# Reshaping a minibinder against holo-[acyl-carrier-protein] synthase

The starting design is a helical minibinder of 66 residues that lies across the β-strands of its target, holo-[acyl-carrier-protein] synthase from *Nitrosomonas eutropha*. Every structure and effect described here is computed, and binding has not been measured.

Target sequence: MIYGIGTDLVDPARIAGSLERYGERFARRVLADSEWSEYVRQTRPEVFLAKRFAAKEAFSKAVGTGLRTPVMFGNIAVQHDTQGKPYFEFHQELIDWIGQRGIVSHHLSISDELTLASAFVVLEK

Starting design: SDLALFMEGADIYLDSVKNPALGPEERKRLVKAAFDAIIAAMDRMIENGEMTEEERDEVIRFLNEQ

Predicted starting complex, target first:
């Protein structure tokens, strides 16, 4: 049974603008600590951040609260399995919060292209 | 399950819609097939009470924005 669905679209040019305006403080607000080493290796940091921003925004919509504690960007990491499929890893605080709501699993899709970051999240209960 | 088919369709759609490694005809065929599969899965989920019409409308809006 579906708990919630969330989607988001992010233009990497808008992310590039935020990086110009706020510097690495912006990236620090978007990323979980576990994502930082991958971020610093990126040749297109605005594309990387756009995809992470879109995925985490889509999650916040799917849970129905938007971004408010414990649903915060720093508590959400996007990882990839050996086949390259994206999935979420959550900080323990968020794991507990998700479990209390009866959410038992998630599905995450992220676009594989450079011009628009698209993310699609489904939560199961 | 219908949810599994729905998510498989969404994965295919998002992987295909602007994929430069696909030829134009193959891309068009995959996108159409994925879209049709997504719609069919959502219709079954709505019929079974597993998805709301508001959720379907959100998905359709998202797919059309790609």
């Amino acid at each position: 049974m579906i708990y919630g669905i969330g989607t988001d679209l992010v233009d990497p040019a808008r992310i590039a603008g935020s990086l110009e305006r706020y510097g690495e403080r912006f990236a620090r607000r978007v990323l979980a600590d576990s994502e930082w080493s991958e971020y610093v290796r990126q040749t297109r940091p605005e594309v990387f951040l756009a995809k992470r921003f879109a995925a985490k925004e889509a999650f916040s919509k799917a849970v129905g609260t938007g971004l408010r504690t414990p649903v915060m960007f720093g508590n959400i990491a996007v990882q990839h399995d050996t086949q390259g499929k994206p999935y979420f890893e959550f900080h323990q605080e968020l794991i507990d919060w998700i479990g209390q709501r009866g959410i038992v699993s998630h599905h995450l899709s992220i676009s594989d292209e450079l011009t628009l970051a698209s993310a699609f999240v489904v939560l199961e209960k | 399950s219908d949810l599994a088919l729905f998510m498989e369709g969404a994965d295919i759609y998002l992987d295909s819609v602007k994929n430069p490694a696909l030829g134009p005809e193959e891309r068009k065929r995959l996108v159409k097939a994925a879209f049709d599969a997504i719609i069919a899965a959502m219709d079954r989920m709505i019929e079974n009470g597993e998805m709301t019409e508001e959720e379907r409308d959100e998905v359709i809006r998202f797919l059309n924005e790609q």

On binder helix 1, Phe6, Met7 and Ala10 gather around target Phe120, while Asp11 reaches target Lys85 and Ser109. Helix 3 covers target Ile5, Thr7 and Leu9, and its Val59 and Phe62 also meet target Phe120. Each design below adds one mutation to the template, the best design so far.

## The helices over target Phe120 and Ile5

A10V, in helix 1, has a large positive predicted effect. Both alanine and valine rest on target Phe120, and valine's extra methyl groups probably fill the space beside the ring more fully. Although binder Glu58 loses its hydrogen bond to target Thr7, this design becomes the template.

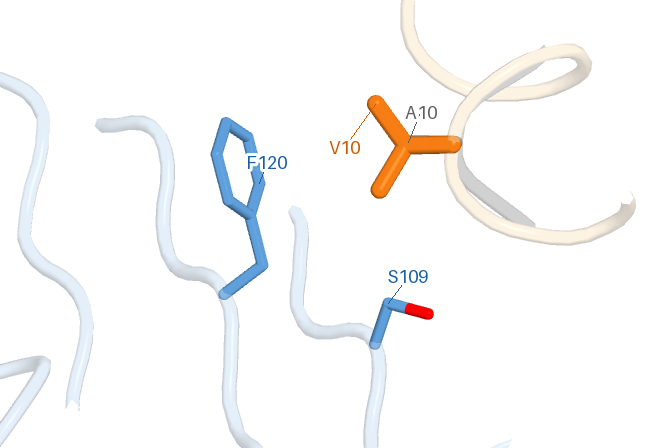
A10V with the old side chain in gray, the new one in orange, and target Ser109 and Phe120 in blue. Only one of the repeated predictions is pictured each time, with dashes for its possible hydrogen bonds; the text follows the consensus of the predictions, so the two can differ.

F6Y, one turn earlier, is predicted to bind far worse. Phenylalanine lies against target Phe120, whereas the tyrosine design cannot be placed reliably. Burying a hydroxyl without a partner is a plausible cost.

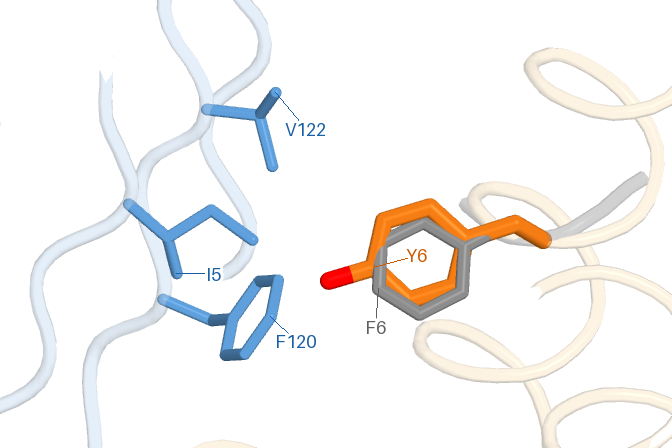
F6Y laid onto the template's pose, with target Ile5, Phe120 and Val122.

E55W, in helix 3, is expected to give a stronger binder. Glutamate touches only target Ile5, while tryptophan spreads over Ile2, Tyr3, Gly4 and Ile5, a stretch of strand that seems to suit a broad ring. Binder Phe6 also picks up target Ile5. Trp55 joins the template.

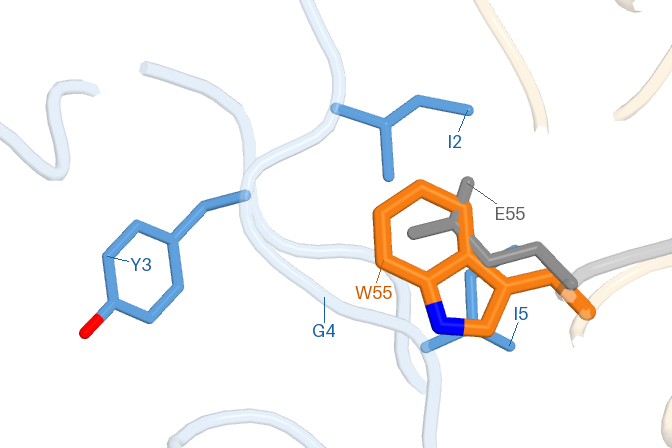
E55W beside target Ile2, Tyr3, Gly4 and Ile5.

## Helix 1 near target Ser109 and Phe120

D11S is predicted to bind worse. Aspartate in this template forms a salt bridge with target Lys85 and hydrogen bonds to His107 and Ser109. Serine, shorter and uncharged, keeps only the Ser109 bond. Binder Phe6 and Phe62 also lose touch with target Ile5 and Ala119, respectively.

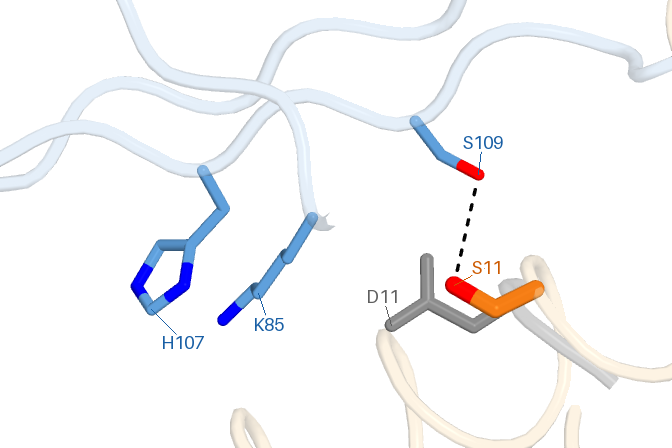
D11S with target Lys85, His107 and Ser109.

For D11Y, the predicted effect is strongly negative. The aspartate's polar links give way to a glancing contact with target Ser109, suggesting that the bulky ring cannot use this site.

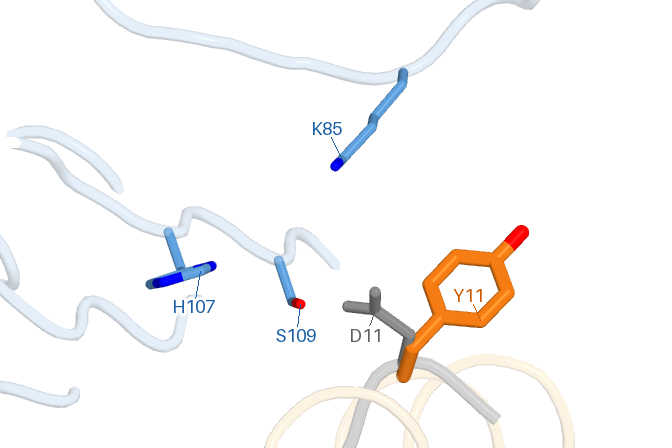
D11Y with target Lys85, His107 and Ser109.

F6Y, now with Trp55 present, is expected to give a much weaker binder. Phenylalanine here touches target Ile5 and Phe120, both nonpolar, but the tyrosine design has no dependable pose to compare.

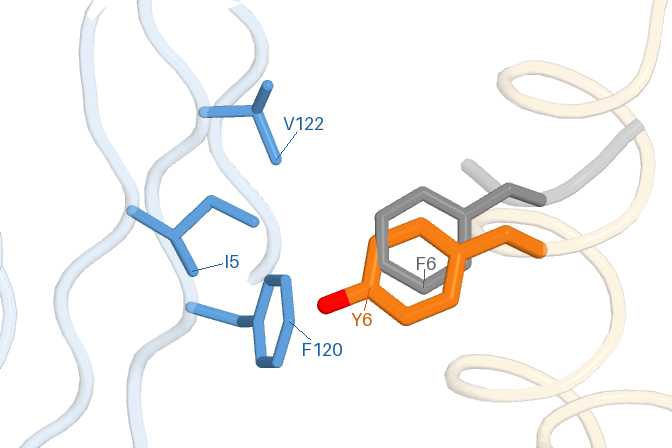
F6Y near target Ile5, Phe120 and Val122.

## Around the target's Glu113 loop

Q66Y, at the binder's C-terminus, is predicted to bind far worse. Glutamine's hydrogen bond to target Ser118 is replaced by one to Glu113, and the ring lies against Leu9, Ser111, Leu116 and Ser118. Meanwhile, binder Phe6 loses target Ile5 and binder Phe62 loses target Ala119. The contacts do not readily explain so large a drop, and they show that touching more residues need not help.

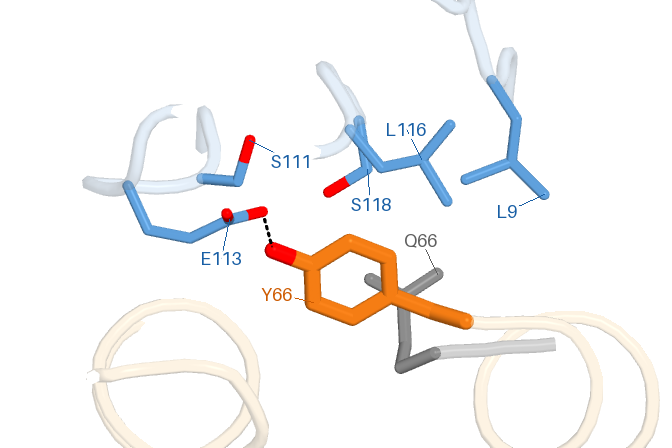
Q66Y among target Leu9, Ser111, Glu113, Leu116 and Ser118.

K18R, in the loop after helix 1, has a positive predicted effect. Lysine simply leans on target Glu113. Arginine adds a salt bridge to it, touches target Leu116, and hydrogen bonds to the Leu116 backbone and to Ser118. Its guanidinium group can serve several partners at once, which probably outweighs the lost contacts of binder Phe6 with target Ile5 and binder Glu65 with target Leu9. Arg18 is carried forward.

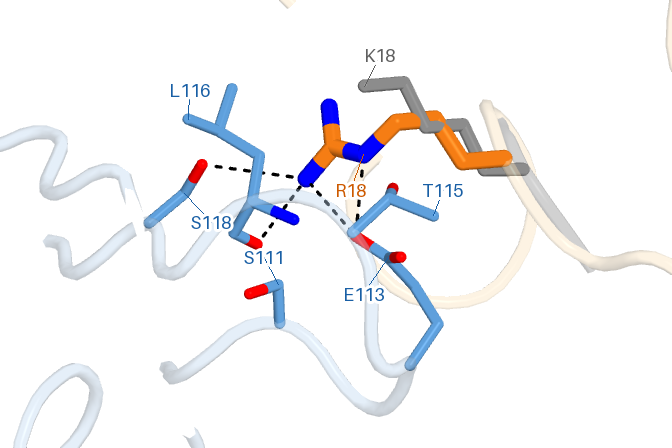
K18R with target Glu113, Thr115, Leu116 and Ser118.

L14Q, in helix 1, leaves predicted binding about the same. Leucine rests on target Ser109, while glutamine hydrogen bonds to the side chain and backbone of Ser118. Binder Glu65 and Gln66 gain contact with target Leu9, but binder Arg18 and Phe62 lose their links to target Ser118. The changes appear to cancel, and the template keeps leucine.

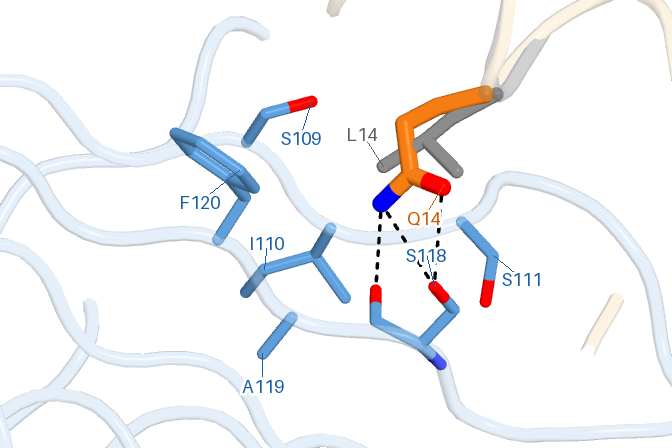
L14Q near target Ser109, Ser111, Ser118 and Phe120.

## Around the target's N-terminal strand

L3V, near the start of helix 1, has an essentially neutral predicted effect. Valine keeps leucine's contacts with target Ile2 and Glu124 and adds His107, while binder Phe6 gains target Val122. Either aliphatic side chain seems adequate, and leucine stays.

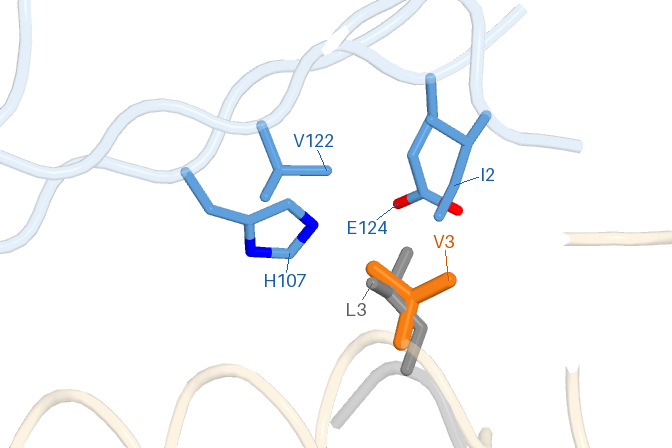
L3V with target Ile2, His107, Val122 and Glu124.

E50L, in the loop before helix 3, is expected to give a much weaker binder. Glutamate only grazes target Ile2, and leucine finds no lasting partner. Elsewhere, binder Arg18 and Phe62 let go of target Ser118. Swapping an exposed charge for a greasy group may be costly, but the local contacts leave the size of the effect unexplained.

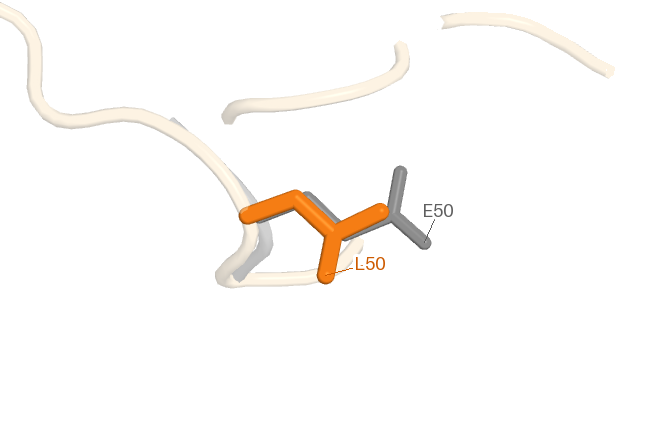
E50L with the template laid onto the new pose and no target residue near enough to draw.

W55R is predicted to bind worse. Tryptophan's coverage of target Ile2 through Ile5 shrinks to Ile5 alone, as with the original glutamate. Since either charge falls short, the broad ring is probably what matters.

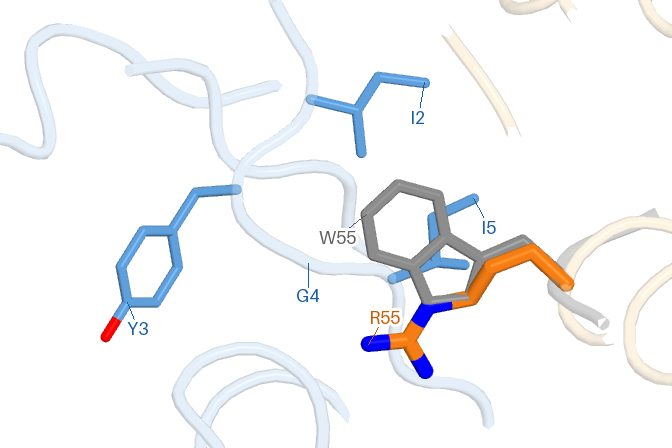
W55R beside target Ile2, Tyr3, Gly4 and Ile5.

## Along helix 1 and its following loop

F6Y, on the template carrying Arg18, has a large negative predicted effect. Phenylalanine touches target Phe120, and the tyrosine design's placement is again uncertain. The same result on different templates points to the added hydroxyl itself.

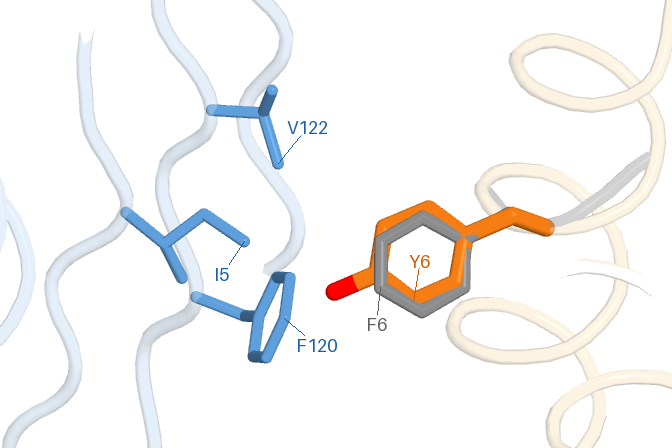
F6Y laid onto the template's pose, near target Ile5, Phe120 and Val122.

R18P is predicted to bind far worse. Arginine's links to target Glu113, Leu116 and Ser118 vanish, and proline makes no consistent contact. Binder Met51 also leaves target Ile2. Proline cannot donate hydrogen bonds and may distort the loop.

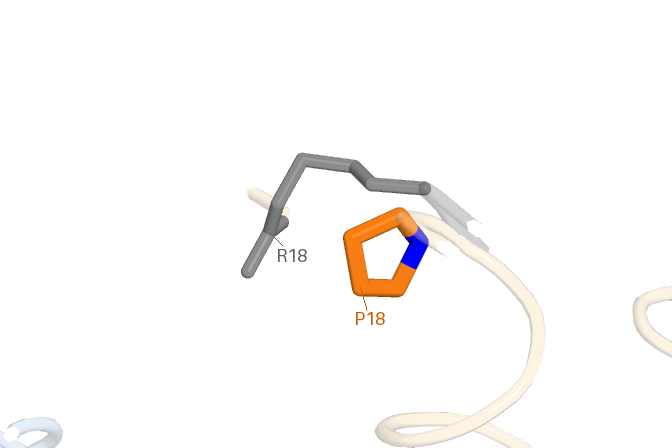
R18P with the template laid onto the new pose and no target residue within drawing range.

L3F is expected to give a much weaker binder. The ring retains leucine's contacts with target Ile2 and Glu124 and adds His107 and Val122, so lost contacts are not the cause. Given that valine is tolerated, phenylalanine may be too bulky or rigid here.

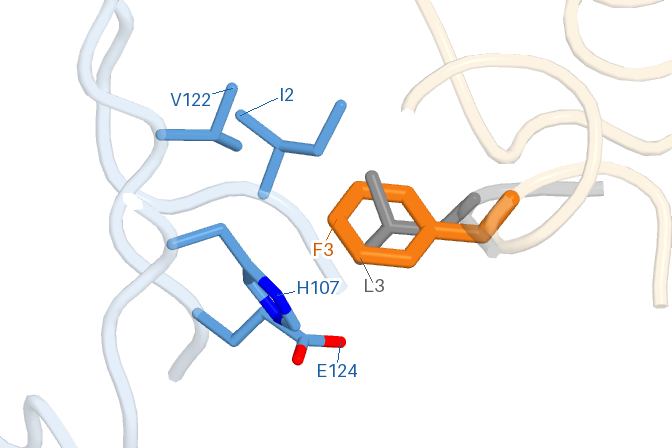
L3F with target Ile2, His107, Val122 and Glu124.

For L14N, the predicted effect is negative. Leucine's packing against target Ser109 becomes a hydrogen bond. As with glutamine, binder Gln66 gains target Leu9 and binder Arg18 loses its bond to target Ser118. The shorter asparagine makes no Ser118 bonds of its own, which may be why it fares less well.

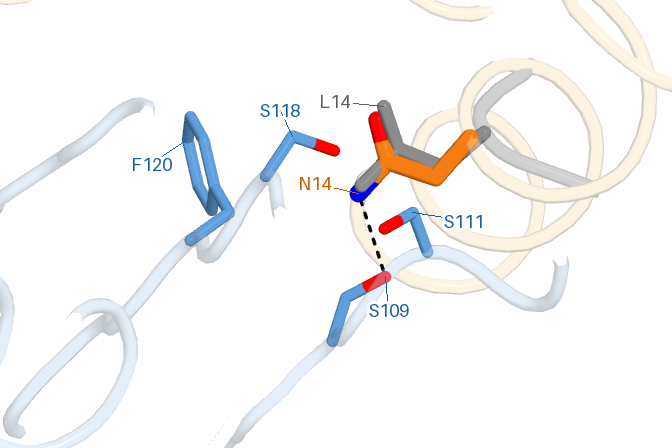
L14N near target Ser109, Ser111, Ser118 and Phe120.

D11Q is predicted to bind far worse. Aspartate's links to target Lys85 and Ser109 disappear, and glutamine instead touches and hydrogen bonds to Thr7. Binder Trp55 also loses target Tyr3. The longer, neutral side chain apparently cannot hold the original arrangement.

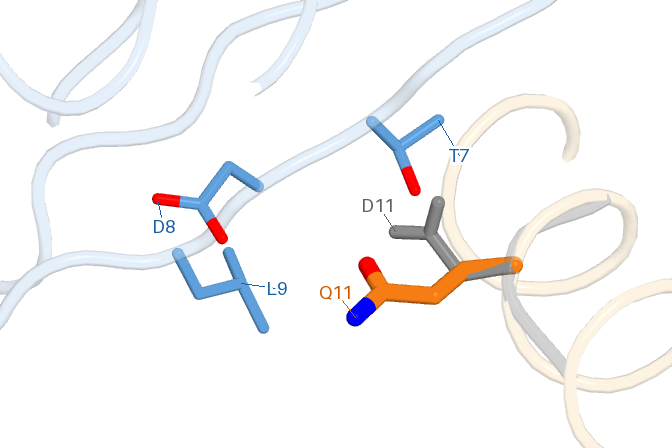
D11Q with the template laid onto the new pose, beside target Thr7, Asp8 and Leu9.

M7Y has a strongly negative predicted effect. Methionine nestles among target His107, Phe120 and Val122, while the tyrosine design yields no trustworthy pose. A flexible chain may fit where a rigid ring cannot.

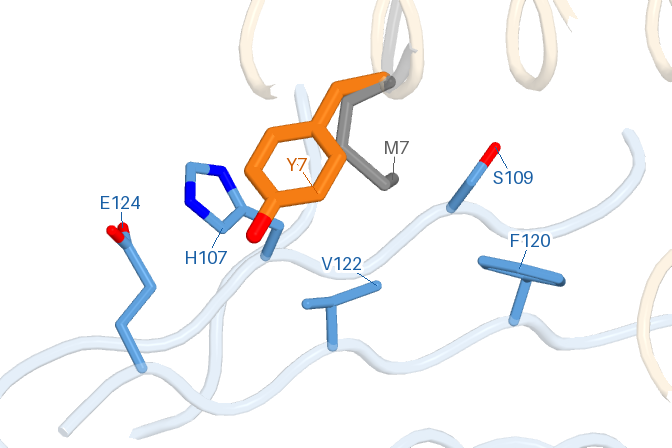
M7Y laid onto the template's pose, with target His107, Phe120 and Val122.

F6L is expected to give a stronger binder. Leucine only brushes target Phe120, where phenylalanine rests against it. However, binder Leu3 gains target His107 and Val122, and binder Leu14 gains target Ser118. The smaller side chain may let helix 1 settle more snugly, even though binder Asp11 loses its salt bridge to target Lys85. Leu6 is kept.

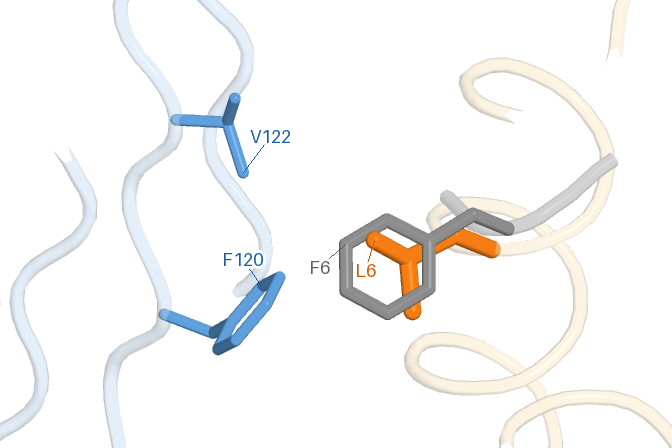
F6L beside target Phe120 and Val122.

## The whole interface

The best design combines F6L, A10V, K18R and E55W. It is predicted to bind far better than the start, and its interface is modelled with confidence.

Final design: SDLALLMEGVDIYLDSVRNPALGPEERKRLVKAAFDAIIAAMDRMIENGEMTEEWRDEVIRFLNEQ

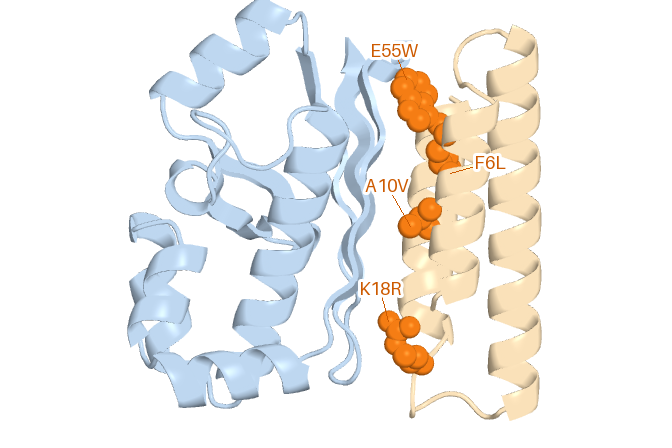
The final complex, with the target in pale blue, the binder in pale orange and the mutated side chains as orange spheres.

The predictions favor a nonpolar cluster around target Phe120, built from binder Met7, Val10, Val59 and Phe62, although the latter two are not varied here. Beside it, they prefer aliphatic side chains: leucine at binder position 6, and leucine or valine at 3. Tryptophan at 55 does better than either charged alternative at covering the target's N-terminal strand.

Among polar contacts, the predictions favor binder Arg18 for the target's Glu113 loop and binder Asp11 beside target Ser109. Aspartate beats every replacement tried, though its salt bridge is absent from the best design. Binder position 14 accepts leucine or glutamine more readily than asparagine.

They disfavor tyrosine at binder positions 6, 7, 11 and 66, phenylalanine at 3, proline at 18 and leucine at 50. Extra bulk appears to help only where the target has room and matching chemistry to receive it.